Mutations in a nanobody designed against a Bacillaceae DUF1398 family protein

The target was a DUF1398 family protein from Bacillaceae.

Target sequence: MLDELSQRGINEYEIEVATGQATYKGVYKEFKTDSQVNLVVSDNFNRKKVLAAIANISLPFLAFLQEIAEAGIVSYRVLIQEKKVLYLGARGEEIEEQLKI

Starting nanobody, numbered sequentially rather than by an antibody scheme: QVQLQESGGGLVQAGGSLRLSCAASGRISSSYEMGWFRKAPGKEREFVAAISLSDGSTYYADSVKGRFAFSRDNAKNTVYLQMNSLKPEDTAVYYCVAILPPLGFTADDDFLGYWGQGTQVTVSS

Structure prediction before any mutation:
């Protein structure tokens, strides 16, 4: 739950799509996980494919990573207080998702 | 800490079935997801299937949907991939993986992804 992260002092986290590595950031702390996987990120950004993956709320995390890697996403940031996700492509492409409250 | 070991690979004729197993050396938190990838010669590694350990939801690559079924036995720390109606293009080394999603975080520094060593599946025509 995002609320649990916020209660532990975490304001945002960022995922590197190729590795699944997460970086958690708060006011007083920052830490990273290890690399968990080694996915190939497509050279071709595909906005429609990203939006389709976002809309499929039943995707396990691993499947979600695979789908957005194929769509050209290199990383995404979850801004916990803003309930917002920012997806980034290799050439500065951006997609914003507003999380439902 | 935890090691994953695949088994159940082998040689099978097209149309046949195999069941792959992935046994973990210790308990894996229900916050983890498990998955299968495969690597065929001359191709990039390909996602096959994933399962959430928290709610059992599964997802399959289009190339295997309807033919492969992912399942688990929590009492034995083991997940399975039942592979039916096998085709020569399913020939690959199959890897089991365990990953921790971002929301599974517990403030422990020991976030580790686990990969098995792989098991060969060869489907003859």

Every structure and outcome described here was predicted, and none rests on a binding measurement.

The first candidate combined Y59R in CDR2 with A107I in CDR3 and ranked worse than the starting design. The nanobody's Tyr59 had lain against target Leu59, Pro60 and Ala63 and hydrogen-bonded to Glu67, whereas Ala107 only grazed target Arg8. The candidate could not be placed reliably on the target. Losing the aromatic ring may have mattered, but the mutations were not separated.

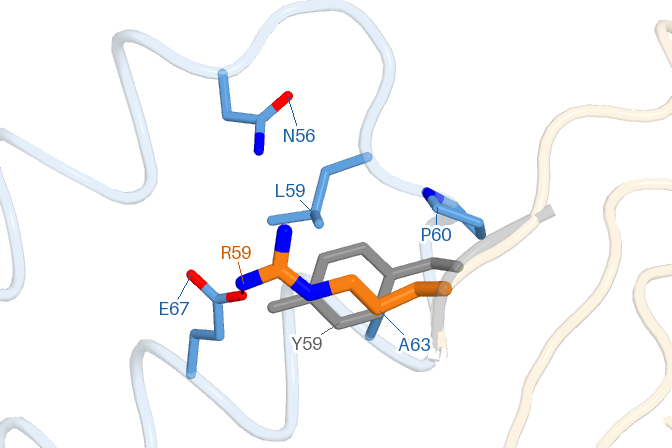
Y59R near target Leu59, Pro60, Ala63 and Glu67, with the old side chain gray, the new one orange and target residues blue. Each close-up shows one of several predicted models, with close polar atoms joined by dashes; some don't hold up in repeat predictions, and the text doesn't count them.

I99F, in CDR3, was predicted to bind worse. Ile99 had contacted target Gln36, Phe61 and Leu62. Phenylalanine kept the position hydrophobic, but no dependable complex emerged to show why it fared poorly in this sequence.

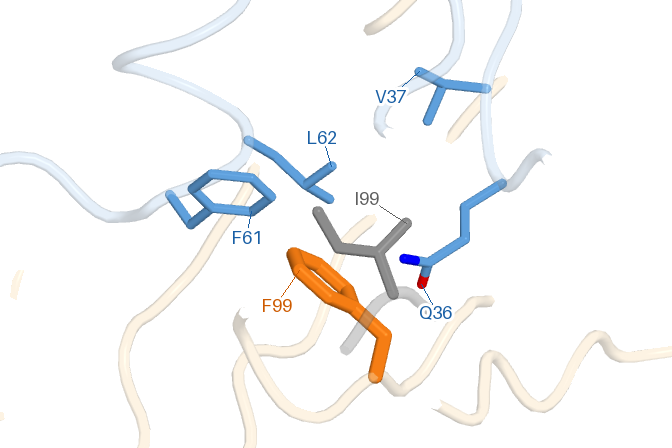
I99F with target Gln36, Val37, Phe61 and Leu62.

With E33D in CDR1, the nanobody ranked better and became the working design. Like the glutamate, Asp33 hydrogen-bonded to the backbone of target Phe61 and Leu62, although its contact with Pro60 receded. The nanobody's Ile99 also reached target Val37. The shorter side chain may have held the same bonds with less flexibility, allowing a closer fit.

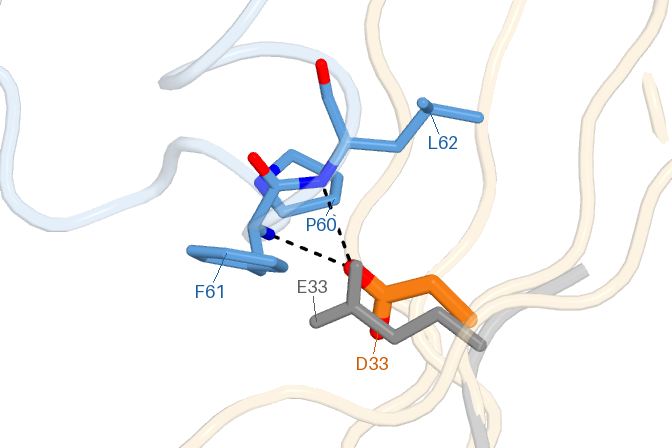
E33D beside target Pro60, Phe61 and Leu62.

L112Q, in CDR3, ranked far better and was carried forward. Leu112 had rested against target Asp34, while glutamine only brushed Asp34 and Gln36. The neighboring Phe111 regained a backbone hydrogen bond with Asp34 seen in the starting design, and the nanobody's Phe105 lost contact with target Arg8 and Phe31. A polar amide plausibly suited this polar loop better than leucine, though the contacts hardly explained so large a gain.

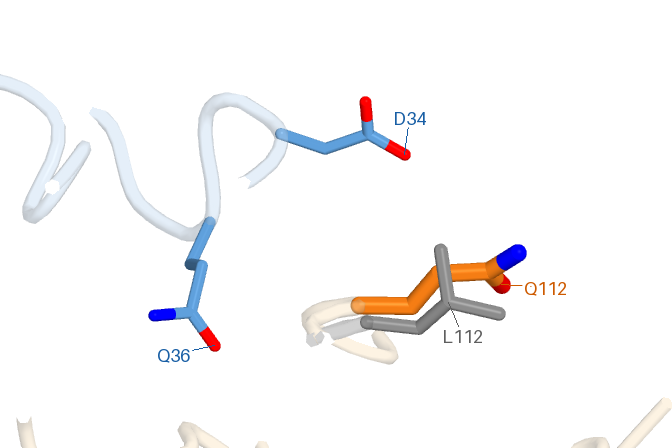
L112Q near target Asp34 and Gln36.

Pairing D108K with F111L in CDR3 left the ranking about the same, and neither was kept. Position 108 had no persistent target contact with either charge. Leu111 preserved the phenylalanine's contacts with target Phe31 and Thr33 and its backbone bond to Asp34, suggesting that an aromatic ring was dispensable there.

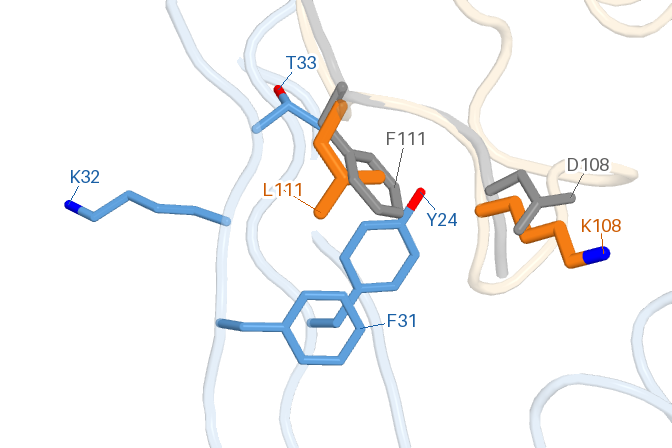
F111L and D108K, with target Tyr24, Phe31, Lys32 and Thr33.

The candidate carrying T58V in CDR2 and P102V in CDR3 was predicted to bind far worse. Val58 lost the threonine's marginal contact with target Pro60. Val102 still met target Tyr13, Ile15 and Phe61 and kept the backbone bond to Tyr24, while the nanobody's Leu103 lost target Leu5. These small changes did not account for the drop, although proline's restraint on the loop may have been missed.

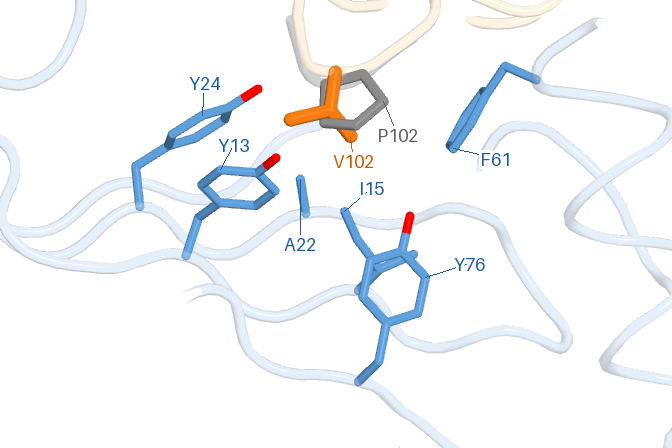
P102V among target Tyr13, Ile15, Tyr24 and Phe61.

I99E ranked far worse. Ile99 had been surrounded by target Gln36, Val37, Phe61 and Leu62, and the glutamate variant had no reliable placement. Burying a carboxylate in this largely nonpolar site was probably costly.

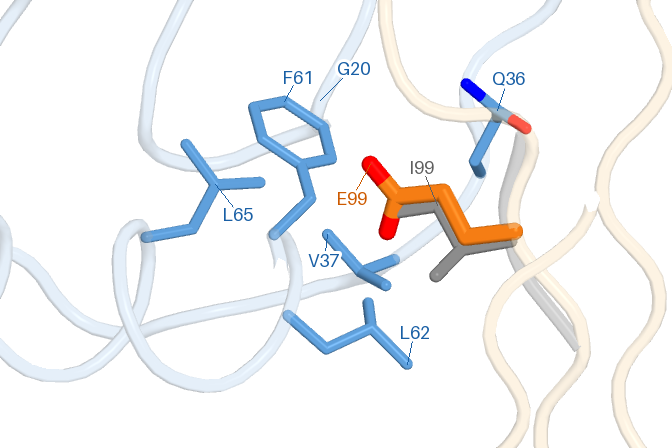
I99E with target Gln36, Val37, Phe61, Leu62 and Leu65.

Introducing I51F in CDR2 made no appreciable difference to the ranking, and it was not adopted. Both side chains only skimmed target Pro60, so the ring added little to the interface.

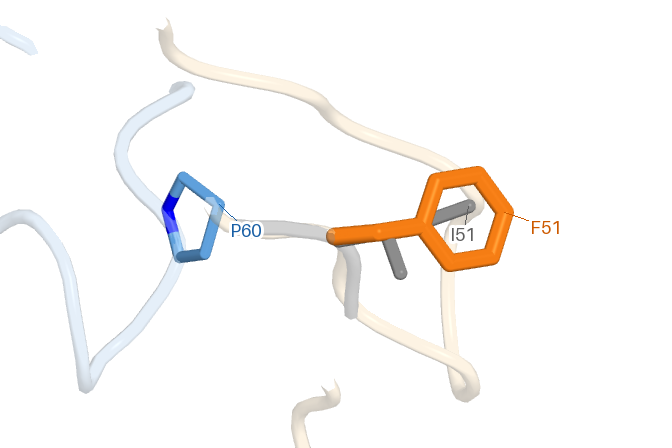
I51F near target Pro60.

Together, A50I in CDR2 and P102W in CDR3 ranked far worse. Ala50 had fitted against target Pro60 and Leu62, and the nanobody's Pro102 against Tyr13, Ile15 and Phe61. The candidate's position on the target was uncertain. Either enlargement could have crowded a close fit.

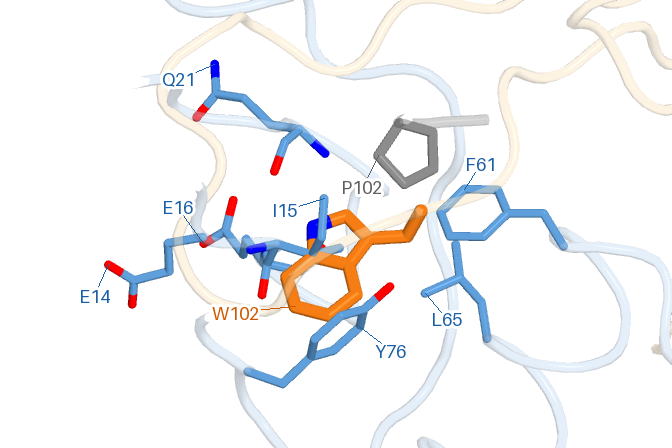
P102W overlaid on the working design's pose, with target Ile15, Phe61, Leu65 and Tyr76.

P102I, made alone, was predicted to bind far worse. No trustworthy complex replaced the one in which proline had filled the target's hydrophobic patch and bonded through its backbone to Tyr24. Since isoleucine is also nonpolar, proline's compact shape or backbone rigidity seemed to matter.

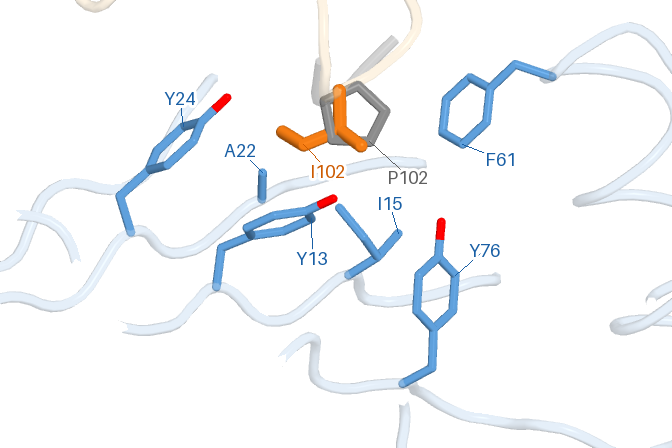
P102I among target Tyr13, Ile15, Tyr24 and Phe61.

Combining I99V with P102W also ranked far worse. Both original residues had contacted target Phe61, and the candidate could not be docked convincingly. Valine may have underfilled one site or tryptophan overfilled the other.

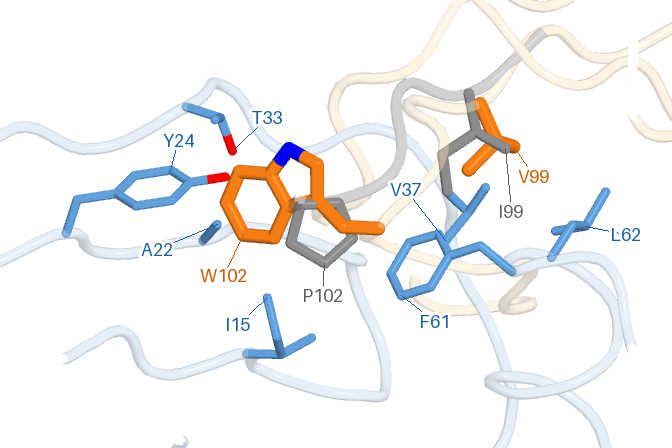
P102W and I99V overlaid on the working design's pose, with target Ile15, Tyr24, Val37, Phe61 and Leu62.

For L103W in CDR3, predicted binding was essentially unchanged, and leucine was retained. Leu103 had touched target Met1, Leu2, Leu5 and Tyr13. Tryptophan kept Met1 and exchanged the others for Phe61, while the backbone bond between the nanobody's Phe111 and target Asp34 disappeared. The site appeared to accept different hydrophobic shapes.

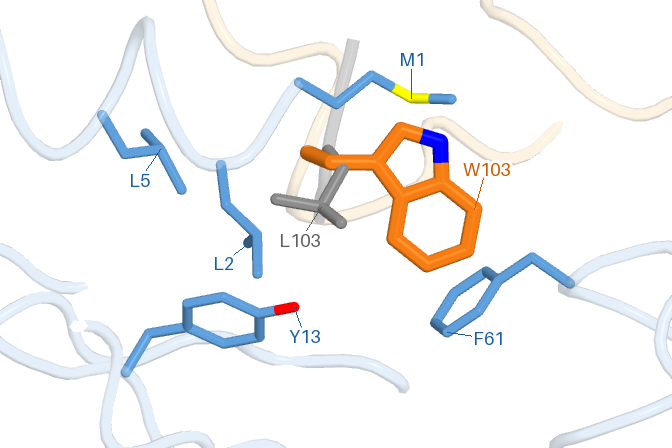
L103W with target Met1, Leu2, Leu5, Tyr13 and Phe61.

G113A, in CDR3, ranked level with the working design and was set aside. The added methyl group firmed up a faint contact with target Gln36. However, the nanobody's Ile99 lost target Val37, and Phe111 lost both Phe31 and its bond to Asp34, perhaps cancelling the gain.

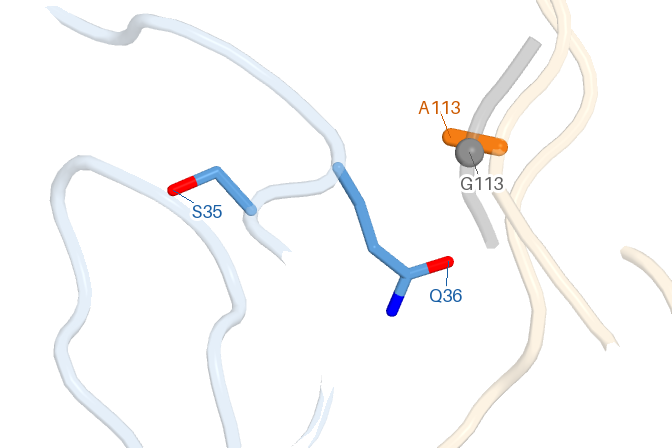
G113A beside target Ser35 and Gln36.

G35L, in CDR1, ranked far worse. Gly35 had lain just within reach of target Leu62, and the leucine variant yielded no credible complex. The small residue probably left room that the target's side chain needed.

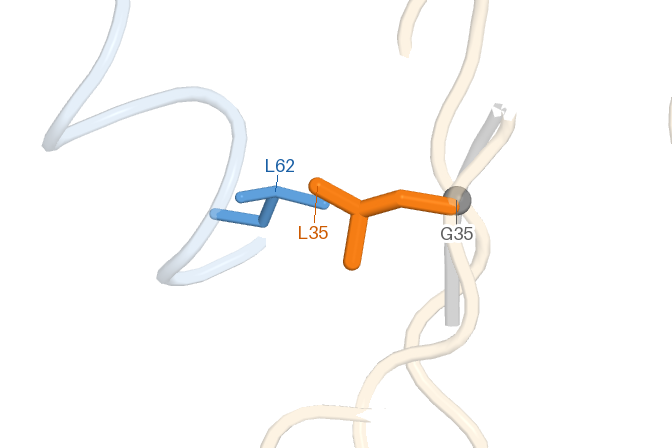
G35L overlaid on the working design's pose, near target Leu62.

The S52L candidate, altered in CDR2, was predicted to bind far worse. Ser52 had touched target Pro60 only lightly, yet with leucine the binding arrangement became uncertain. That light contact may have marked a gap too narrow for a larger side chain.

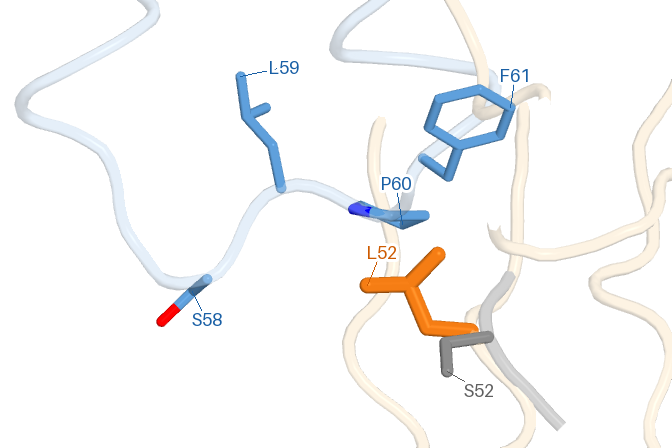
S52L overlaid on the working design's pose, with target Ser58, Leu59, Pro60 and Phe61.

P102R and G113Y together ranked far worse. They put a long, charged side chain where proline had met target Tyr13, Ile15 and Phe61, and a bulky ring where glycine had grazed Gln36. Either could have been disruptive, and no reliable model was available to distinguish them.

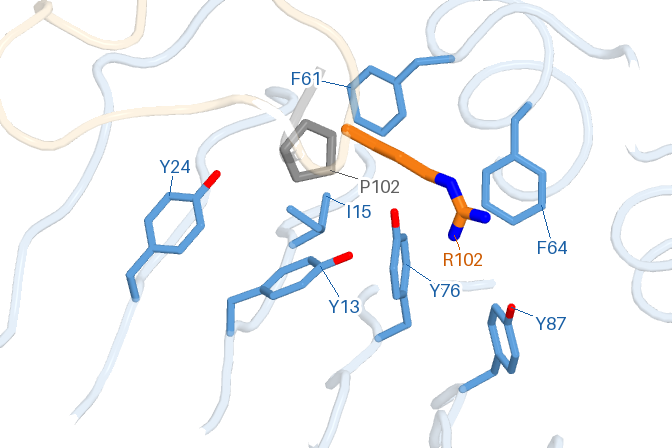
P102R overlaid on the working design's pose, with target Tyr13, Ile15, Tyr24 and Phe61.

I99F with L100K ranked better, and both mutations entered the working design. Phe99 kept the isoleucine's contacts with target Gln36, Val37, Phe61 and Leu62 and extended to Gly20 and Leu65. Lys100 preserved the leucine's backbone bond to Gln36. Elsewhere, the nanobody's Asp33 shifted its packing toward target Leu62, which framework Phe47 no longer touched. Fuller occupation of the hydrophobic site may have helped, but I99F alone had ranked worse in the starting sequence. The difference could have come from Lys100, Asp33 or Gln112, so neither new mutation could be credited alone.

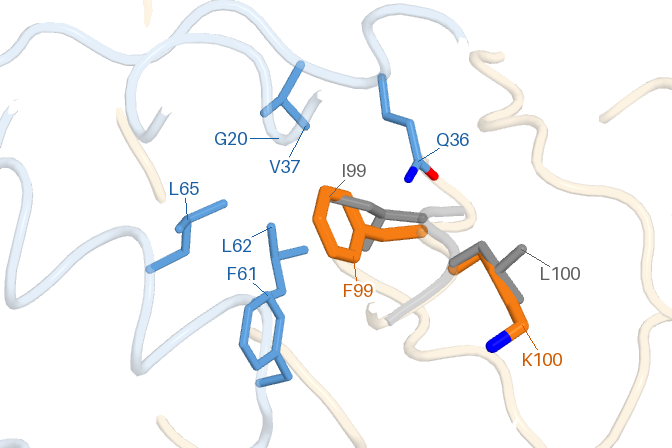
I99F and L100K, with target Gly20, Gln36, Val37, Phe61, Leu62 and Leu65.

This candidate was the best overall. Carrying E33D, I99F, L100K and L112Q, it ranked far better than the starting design, and its interface was predicted with confidence.

Final sequence: QVQLQESGGGLVQAGGSLRLSCAASGRISSSYDMGWFRKAPGKEREFVAAISLSDGSTYYADSVKGRFAFSRDNAKNTVYLQMNSLKPEDTAVYYCVAFKPPLGFTADDDFQGYWGQGTQVTVSS

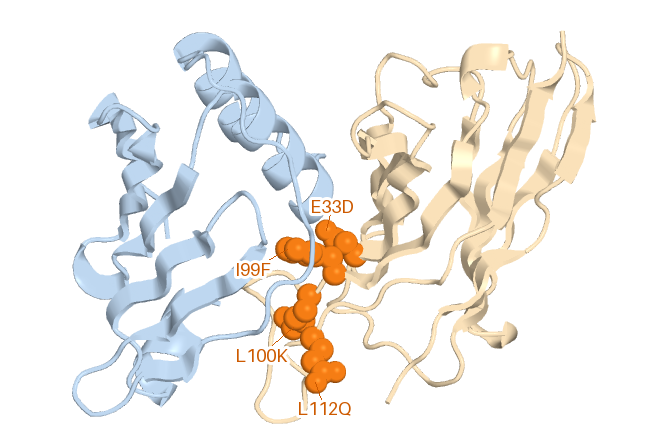
The final complex, with the target pale blue, the nanobody pale orange and the side chains that differ from the start as orange spheres.

The predictions favored a binder that enclosed target Pro60, Phe61 and Leu62 with closely fitting side chains. On the nanobody, this meant aspartate at 33 to bond with the target backbone, proline at 102 against target Tyr13, Ile15 and Phe61, and a sizeable hydrophobic residue at 99, with phenylalanine favored only alongside the other final mutations. The nanobody's Tyr59, bonded to target Glu67, and its framework Phe37, Phe47 and Trp115 extended the interface. Beside target Asp34 and Gln36, glutamine at 112 was much preferred to leucine, while positions 103 and 111 tolerated the other hydrophobic residues tried.

The predictions argued against a negative charge at 99, replacement of Pro102, and bulk at Gly35 or Ser52. Large residues at 50 and 113 were also suspect, though tested only together with a change at 102. A faint contact was therefore no assurance of room for a bigger side chain.